Nanobody design against a phage-related transcriptional regulator

The target is a phage-related transcriptional regulator from Clostridium.

Target sequence: MLGENLKRIRKNKRMSTRELARECNMCNSIISNIESGKSKNPTIDTVKKLAKALNVSIDELVEL

Starting nanobody, numbered sequentially along the chain: EVQLVESGGGLVQPGGSLRLSCAASGFTILNYFMSWVRQAPGKGLEWVAVILSGTNIKDYVDSVKGRFTISRDNAKKSLYLQMNSLRAEDTAVYYCARNKKGYTYEFHFPFDVRGQGTLVTVSS

Co-folded model of the target and the binder:
């Protein structure tokens, strides 16, 4: 799931949600809401930014 | 055996609507990025829309945004393309496609499975 994958990958790279938000030029709350499952289908642009910042494929972020 | 079979094409007037269907067999469509691509007469393949695996996250080529909607029904093993406000330039053979794994942020990457296509003709 996207939220679980995002949290796991971010922590493996030793990044806080605030650090990742800065890298993506987005609000910290966007990342927190995705990780908690409050935002299940963010925009494609958000997913692209996260994948780029974390240096992973979009497949890795969204895979079940 | 993995198969994709498109249906729902036909002749429609400008401003009209069509709904394309794609029946998938031999794999779980939720596990793959799934796309619609089209080929206008005498032209190359153009990517139209994608729906991401495991999500309801979608993307479209700019020329169809606001007019076309991709959707997936996992229980029916089907992919759909709702096409509204059709224009002459939408005339093409439309293909349902399964994208290769390892996808990055570019949606024009090759697919590994494609259907035989369904013809959409938009003409007055």
């Amino acid at each position: 799931m996207l939220g679980e994958n995002l949290k796991r990958i971010r922590k493996n790279k030793r990044m806080s949600t605030r650090e990742l938000a800065r890298e993506c030029n987005m609000c910290n709350s966007i990342i927190s809401n995705i990780e908690s499952g409050k935002s299940k289908n963010p925009t494609i642009d958000t997913v692209k930014k996260l994948a780029k910042a974390l240096n992973v494929s979009i497949d890795e972020l969204v895979e079940l | 055996e993995v198969q994709l079979v498109e249906s729902g094409g036909g002749l429609v007037q400008p401003g009209g609507s069509l709904r394309l269907s794609c029946a998938a067999s031999g794999f779980t469509i939720l596990n793959y990025f799934m796309s619609w691509v089209r080929q206008a007469p005498g032209k190359g393949l153009e990517w139209v829309a994608v729906i991401l695996s495991g999500t309801n996250i979608k993307d479209y080529v700019d020329s169809v945004k606001g007019r076309f909607t991709i959707s997936r029904d996992n229980a029916k093993k089907s992919l759909y393309l709702q096409m509204n406000s059709l224009r002459a330039e939408d005339t093409a053979v439309y293909y349902c496609a399964r994208n290769k794994k390892g996808y990055t942020y570019e949606f024009h990457f090759p697919f590994d499975v494609r259907g035989q296509g369904t013809l959409v003709t938009v003409s007055s």

All structures and binding outcomes here are computed predictions, with no measurements behind them.

Relative to its parent, the best design so far, is the S53K/N99I/K101R design a tighter or a looser binder? Neither; predicted affinity is about the same. Binder Ser53 only grazes target Val62, whereas Lys53 packs against it and forms salt bridges with target Asp59 and Glu63. Binder Arg101 also pairs with Glu63. These gains may be offset by losses: binder Asp59 gives up its salt bridge to target Lys48, and binder Tyr103 its backbone hydrogen bonds. The starting design remains the parent.

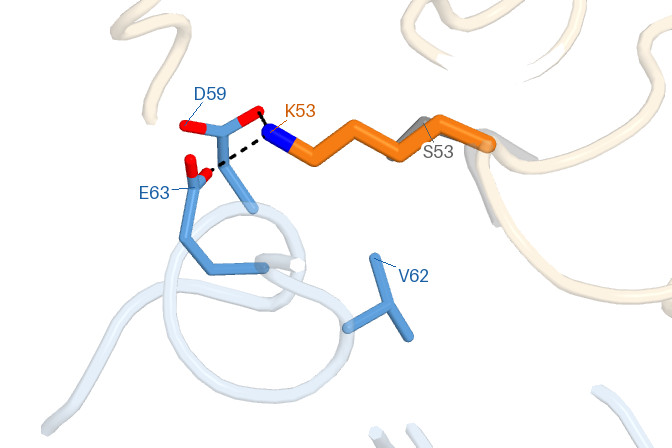
S53K, with the old side chain in gray, the new one in orange, and target Asp59, Val62 and Glu63 in blue. The close-ups each come from a single predicted structure, whose polar contacts are dashed; the text follows the consensus of the predictions, so the two can differ.

Does the S53V/G54Y/I57F design outperform the parent at binding? No, it is predicted to do far worse, and cannot be placed reliably on the target. In the parent, binder Ile57 in CDR2 rests against target Asn41, Pro42 and Ile44. Aromatic rings there and at Gly54 may crowd the interface.

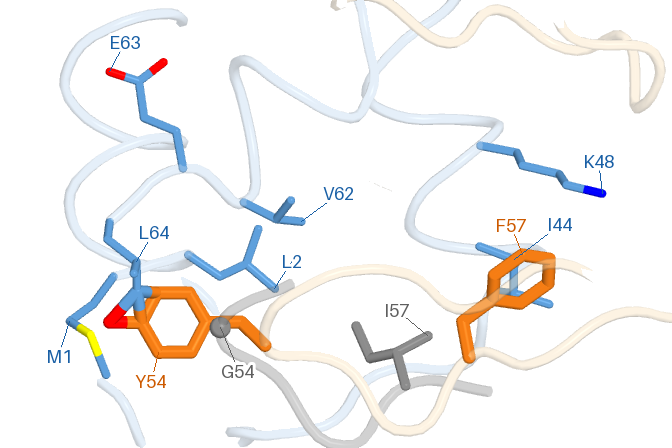
I57F and G54Y, with target residues including Leu2, Ile44, Val62 and Leu64.

Does S53K/F109L make the binder–target association less stable? No, the modelled association becomes more stable, and this design becomes the parent. Binder Lys53 again reaches beyond serine's light touch, laying its hydrocarbon stem on target Val62 and pairing its positive tip with target Asp59 and Glu63. Binder Tyr103 again loses its backbone hydrogen bonds, but the salt bridge to target Lys48 survives, which may explain the better result. Binder Leu109 makes no lasting contact, though it could contribute indirectly.

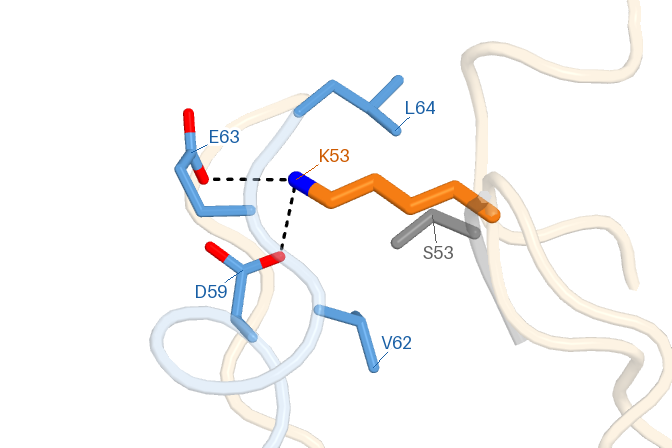
S53K beside target Asp59, Val62, Glu63 and Leu64.

Is K53M/I57H/Y105E a tighter or a looser binder than the parent? Far looser, by prediction, with no dependable binding position. Methionine cannot keep the salt bridges of binder Lys53, and histidine is more polar than Ile57. Glutamate replaces binder Tyr105, which lies against target Lys48 and Ile58. Any of these could be responsible.

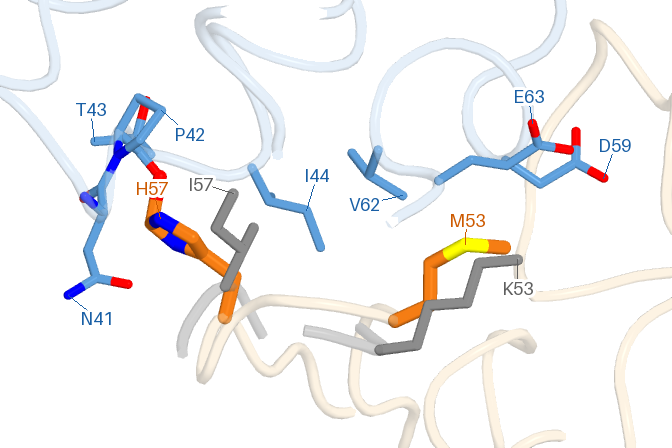
I57H and K53M, with target residues including Asn41, Pro42, Ile44, Asp59 and Glu63.

Does K58A/K101R/F107E outperform the parent? Yes, it is predicted to bind better, and all three changes carry forward. Binder position 58 skims target Ile44 before and after, Arg101 gains only a faint contact with target Asp59, and binder position 107 stays out of steady contact. Binder Thr55 even loses its packing on target Val62. The contacts do not explain the gain.

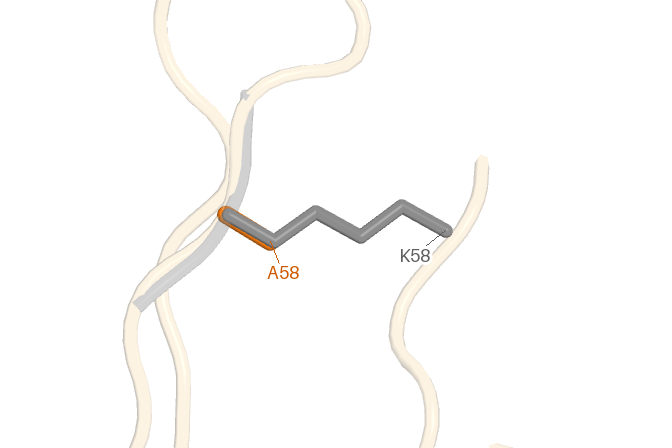
K58A, with no target residue near enough to be drawn.

Does G54L/Y103T destabilize the association? Yes, the computed association is much less stable. Binder Leu54 packs against target Glu63 and Leu64, where glycine hardly reaches, but neighboring Lys53 loses its salt bridge to Glu63. In CDR3, the short Thr103 lacks tyrosine's packing on target Ile58. The added contacts apparently do not repay these losses.

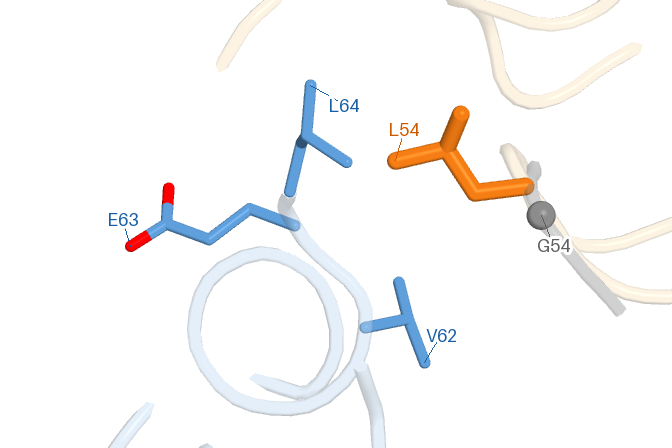
G54L beside target Val62, Glu63 and Leu64.

Does N31R/N56Q/I57L bind more tightly or more loosely than the parent? Much more loosely, in the model. Binder Arg31 gives up asparagine's packing on target Leu64, and binder Gln56 loses the backbone hydrogen bond to target Asn41. Binder Leu57 still meets Asn41 but no longer packs on target Pro42 or Ile44. Leucine and isoleucine differ only in branching, so shape probably matters here as well as hydrophobicity.

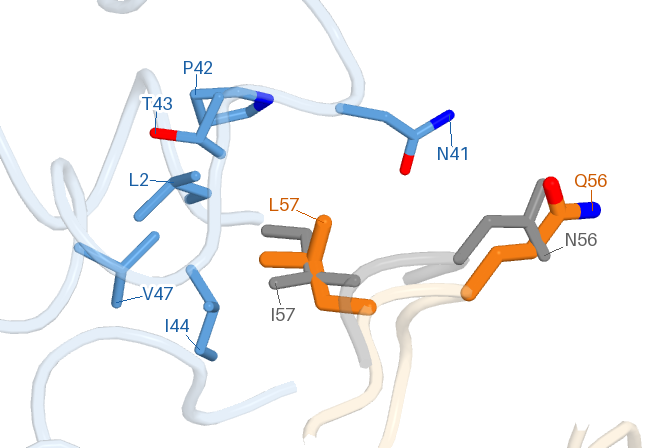
I57L and N56Q, with target residues including Asn41, Pro42 and Ile44.

Is K53S/A58K/R101K/E106D better at binding than the parent? No, it is expected to underperform. Three of these changes restore starting residues. Binder Ser53 loses lysine's salt bridge to target Glu63 and most of its contact with target Val62, while contacts at the other changed positions stay faint or absent. This suggests that Lys53 helps, without isolating it.

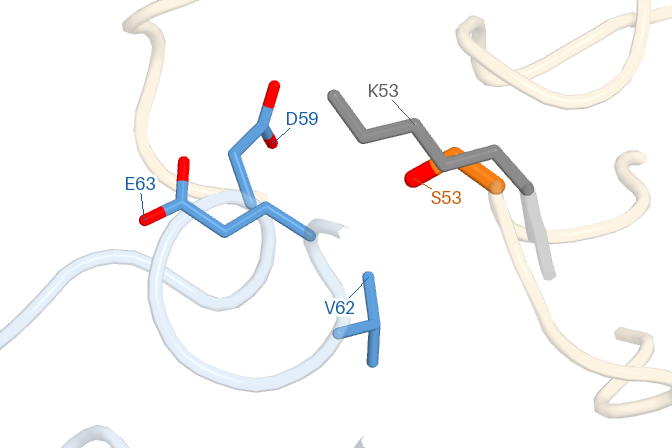
K53S beside target Asp59, Val62 and Glu63.

Does I57L/D59V/Y105E make the complex less stable? Yes, predicted stability falls sharply, and no trustworthy arrangement emerges. In the parent, target Lys48 forms a salt bridge with binder Asp59 and a hydrogen bond with binder Tyr105. Valine cannot pair with a charge, and replacing both partners along with binder Ile57 probably disrupts this side of the interface.

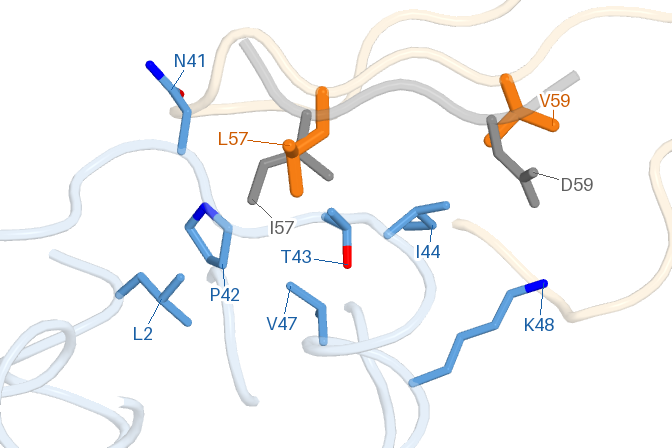
I57L and D59V, with target residues including Asn41, Pro42, Ile44 and Lys48.

Relative to the parent, is N31F/F33W tighter or looser? It is predicted to be far looser. In CDR1, Phe31 packs on target Leu64 as asparagine does. Binder Trp33 keeps phenylalanine's contacts with target Asp59 and Val62, adding packing on target Ile58 and a hydrogen bond to that same Asp59. These contacts do not account for the drop.

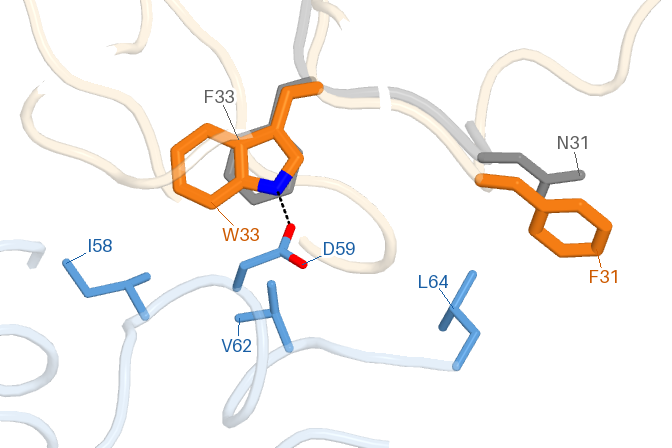
F33W and N31F beside target Ile58, Asp59, Val62 and Leu64.

Does L30N/G54H/N56P/I57E outperform the parent? No, its computed binding is far poorer and its placement uncertain. Glutamate puts a charge where binder Ile57 meets the nonpolar target Pro42 and Ile44. Proline restricts the backbone where binder Asn56 hydrogen-bonds to target Asn41. Together with the loss of flexible Gly54, these changes may distort CDR2.

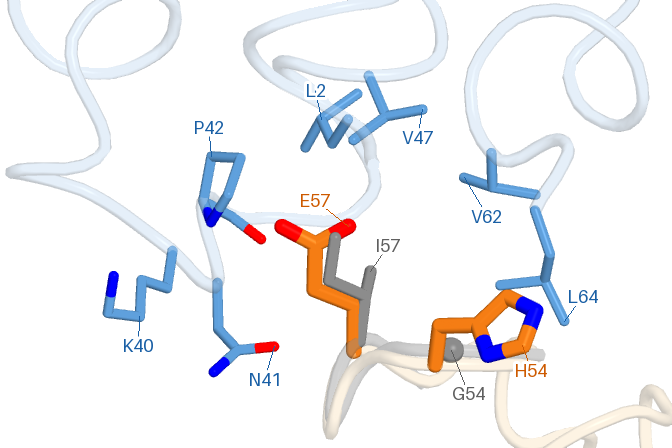
I57E and G54H laid onto the parent's pose, with target residues including Asn41, Pro42, Val62 and Leu64.

Does F33I/D59T/R101N weaken the association? Yes, greatly, according to the prediction, which finds no convincing fit. Isoleucine removes the flat ring that binder Phe33 sets against target Asp59 and Val62. Neutral threonine cannot replace binder Asp59 in its salt bridge with target Lys48. Either loss could matter.

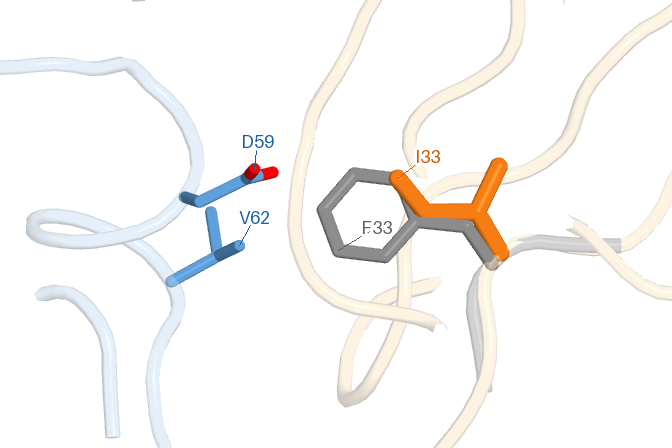
F33I beside target Asp59 and Val62.

Is N31Y/Y105F a tighter or a looser binder than the parent? Neither; modelled affinity roughly matches, and the parent stays. Binder Tyr31 preserves the packing on target Leu64. Binder Phe105 still rests on target Lys48 but, lacking a hydroxyl, loses the hydrogen bond, which therefore seems dispensable.

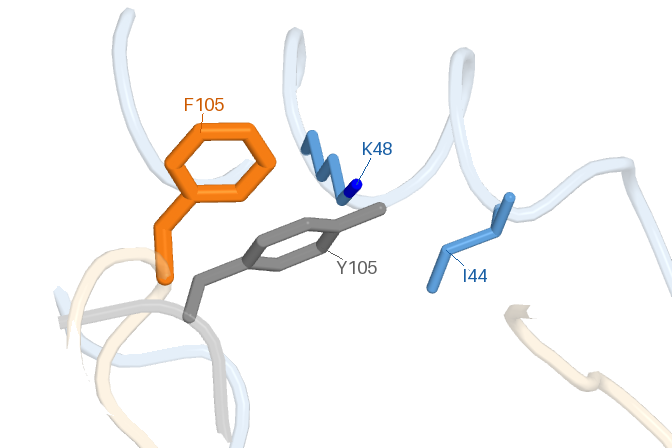
Y105F beside target Ile44 and Lys48.

Does F33E/I57L bind better than the parent? No, it is expected to fall far short, with no reliable pose. Replacing binder Phe33 with glutamate removes a ring from target Val62 and may repel target Asp59. Binder Leu57 may also fit poorly, as it appears to in N31R/N56Q/I57L.

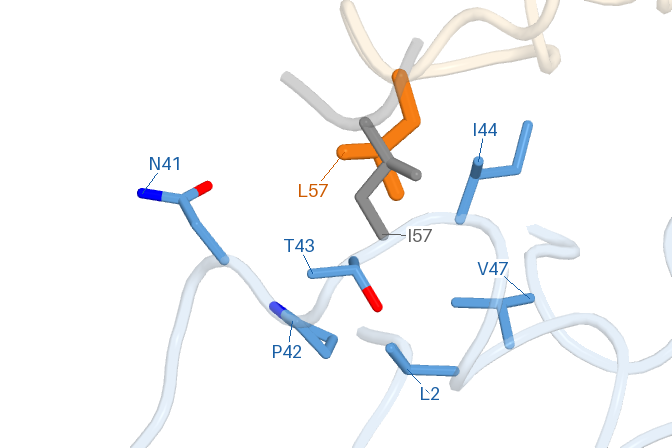
I57L, with target residues including Asn41, Pro42, Ile44 and Val47.

Does F33A/A58K/N99E/P110Y make the association less stable? Yes, much less stable in the prediction, which leaves the binder's position unresolved. Of the binder residues replaced, only Phe33 packs firmly on the target, and alanine probably leaves a gap over target Asp59 and Val62. The two CDR3 changes could also alter that loop's shape.

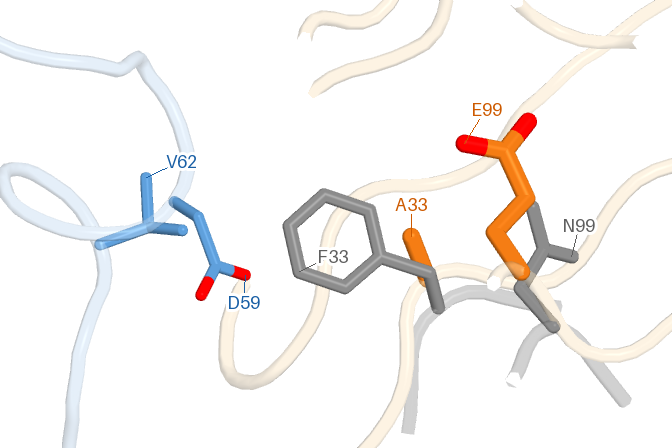
F33A and N99E, with target Asp59 and Val62.

Is L30Y/A58K/Y105K/F111I tighter or looser than the parent? Tighter, as predicted, and it becomes the new parent. Binder Lys105 gives up tyrosine's packing and hydrogen bond with target Lys48. Binder Tyr30 and Ile111 make no persistent contact, and binder Lys58, like alanine, only brushes target Ile44. The contacts leave this improvement unexplained.

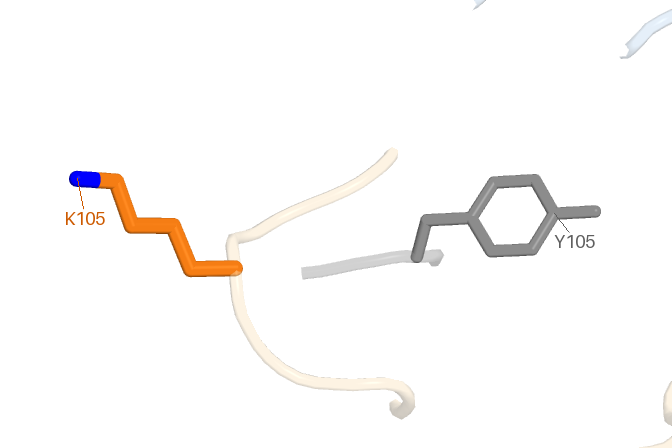
Y105K, with the old binder laid onto the new pose and no target residue close enough to draw.

Does N31L/F33L/T55V/G102T outperform the parent? No, predicted binding is far worse. Binder Leu31 keeps its contact with target Leu64 and binder Val55 remains marginal, but Leu33 loses the packing that phenylalanine provides. Binder Thr102 packs on target Ile58 and Asp59 in place of glycine's backbone hydrogen bond to the latter. The lost ring and bond are plausible causes.

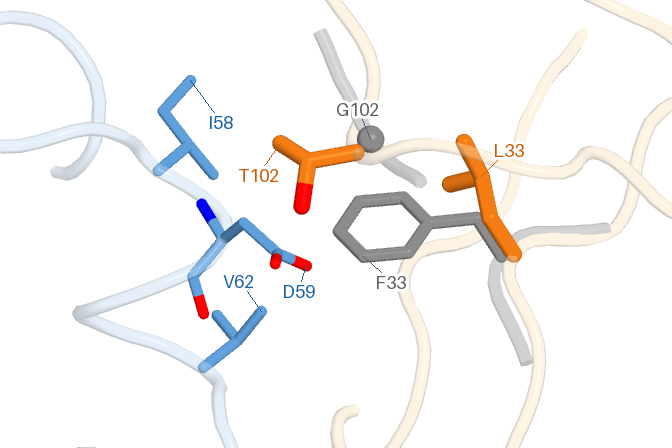
G102T and F33L beside target Ile58, Asp59 and Val62.

The best design overall comes from L30Y/A58K/Y105K/F111I. It differs from the start by L30Y/S53K/K101R/Y105K/F107E/F109L/F111I, with position 58 back to lysine. It is predicted to bind far better than the start, with moderate confidence in its interface.

Final sequence: EVQLVESGGGLVQPGGSLRLSCAASGFTIYNYFMSWVRQAPGKGLEWVAVILKGTNIKDYVDSVKGRFTISRDNAKKSLYLQMNSLRAEDTAVYYCARNKRGYTKEEHLPIDVRGQGTLVTVSS

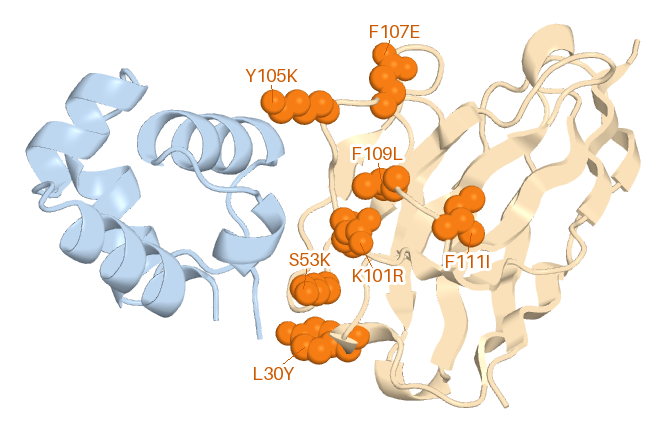
The whole final complex, with the target in pale blue, the binder in pale orange and side chains that differ from the start as orange spheres.

The predictions favor a binder that fits closely over target Ile44, Ile58 and Val62 and complements the charges nearby. In CDR1, that means phenylalanine at 33 against target Asp59 and Val62. In CDR2, it means hydrophobic Leu52 and Ile57 against target Ile44, Asn56 with its backbone hydrogen bond to target Asn41, and an acidic residue at binder position 59 facing target Lys48. Lysine appears useful at binder position 53, although in the final model it keeps only its packing on target Val62. In CDR3, Gly102 supplies a backbone hydrogen bond to target Asp59, and the aromatic Tyr103 covers target Ile44 and Ile58. Binder position 105 needs no ring, and position 31 accepts tyrosine as well as asparagine.

The predictions argue against replacing binder Phe33 or Ile57, even with similar side chains, neutralizing binder Asp59, shrinking Tyr103, or adding bulk at Gly54 or Gly102. Every design with such a change fares far worse, though always alongside other changes, so the role of each position remains an inference.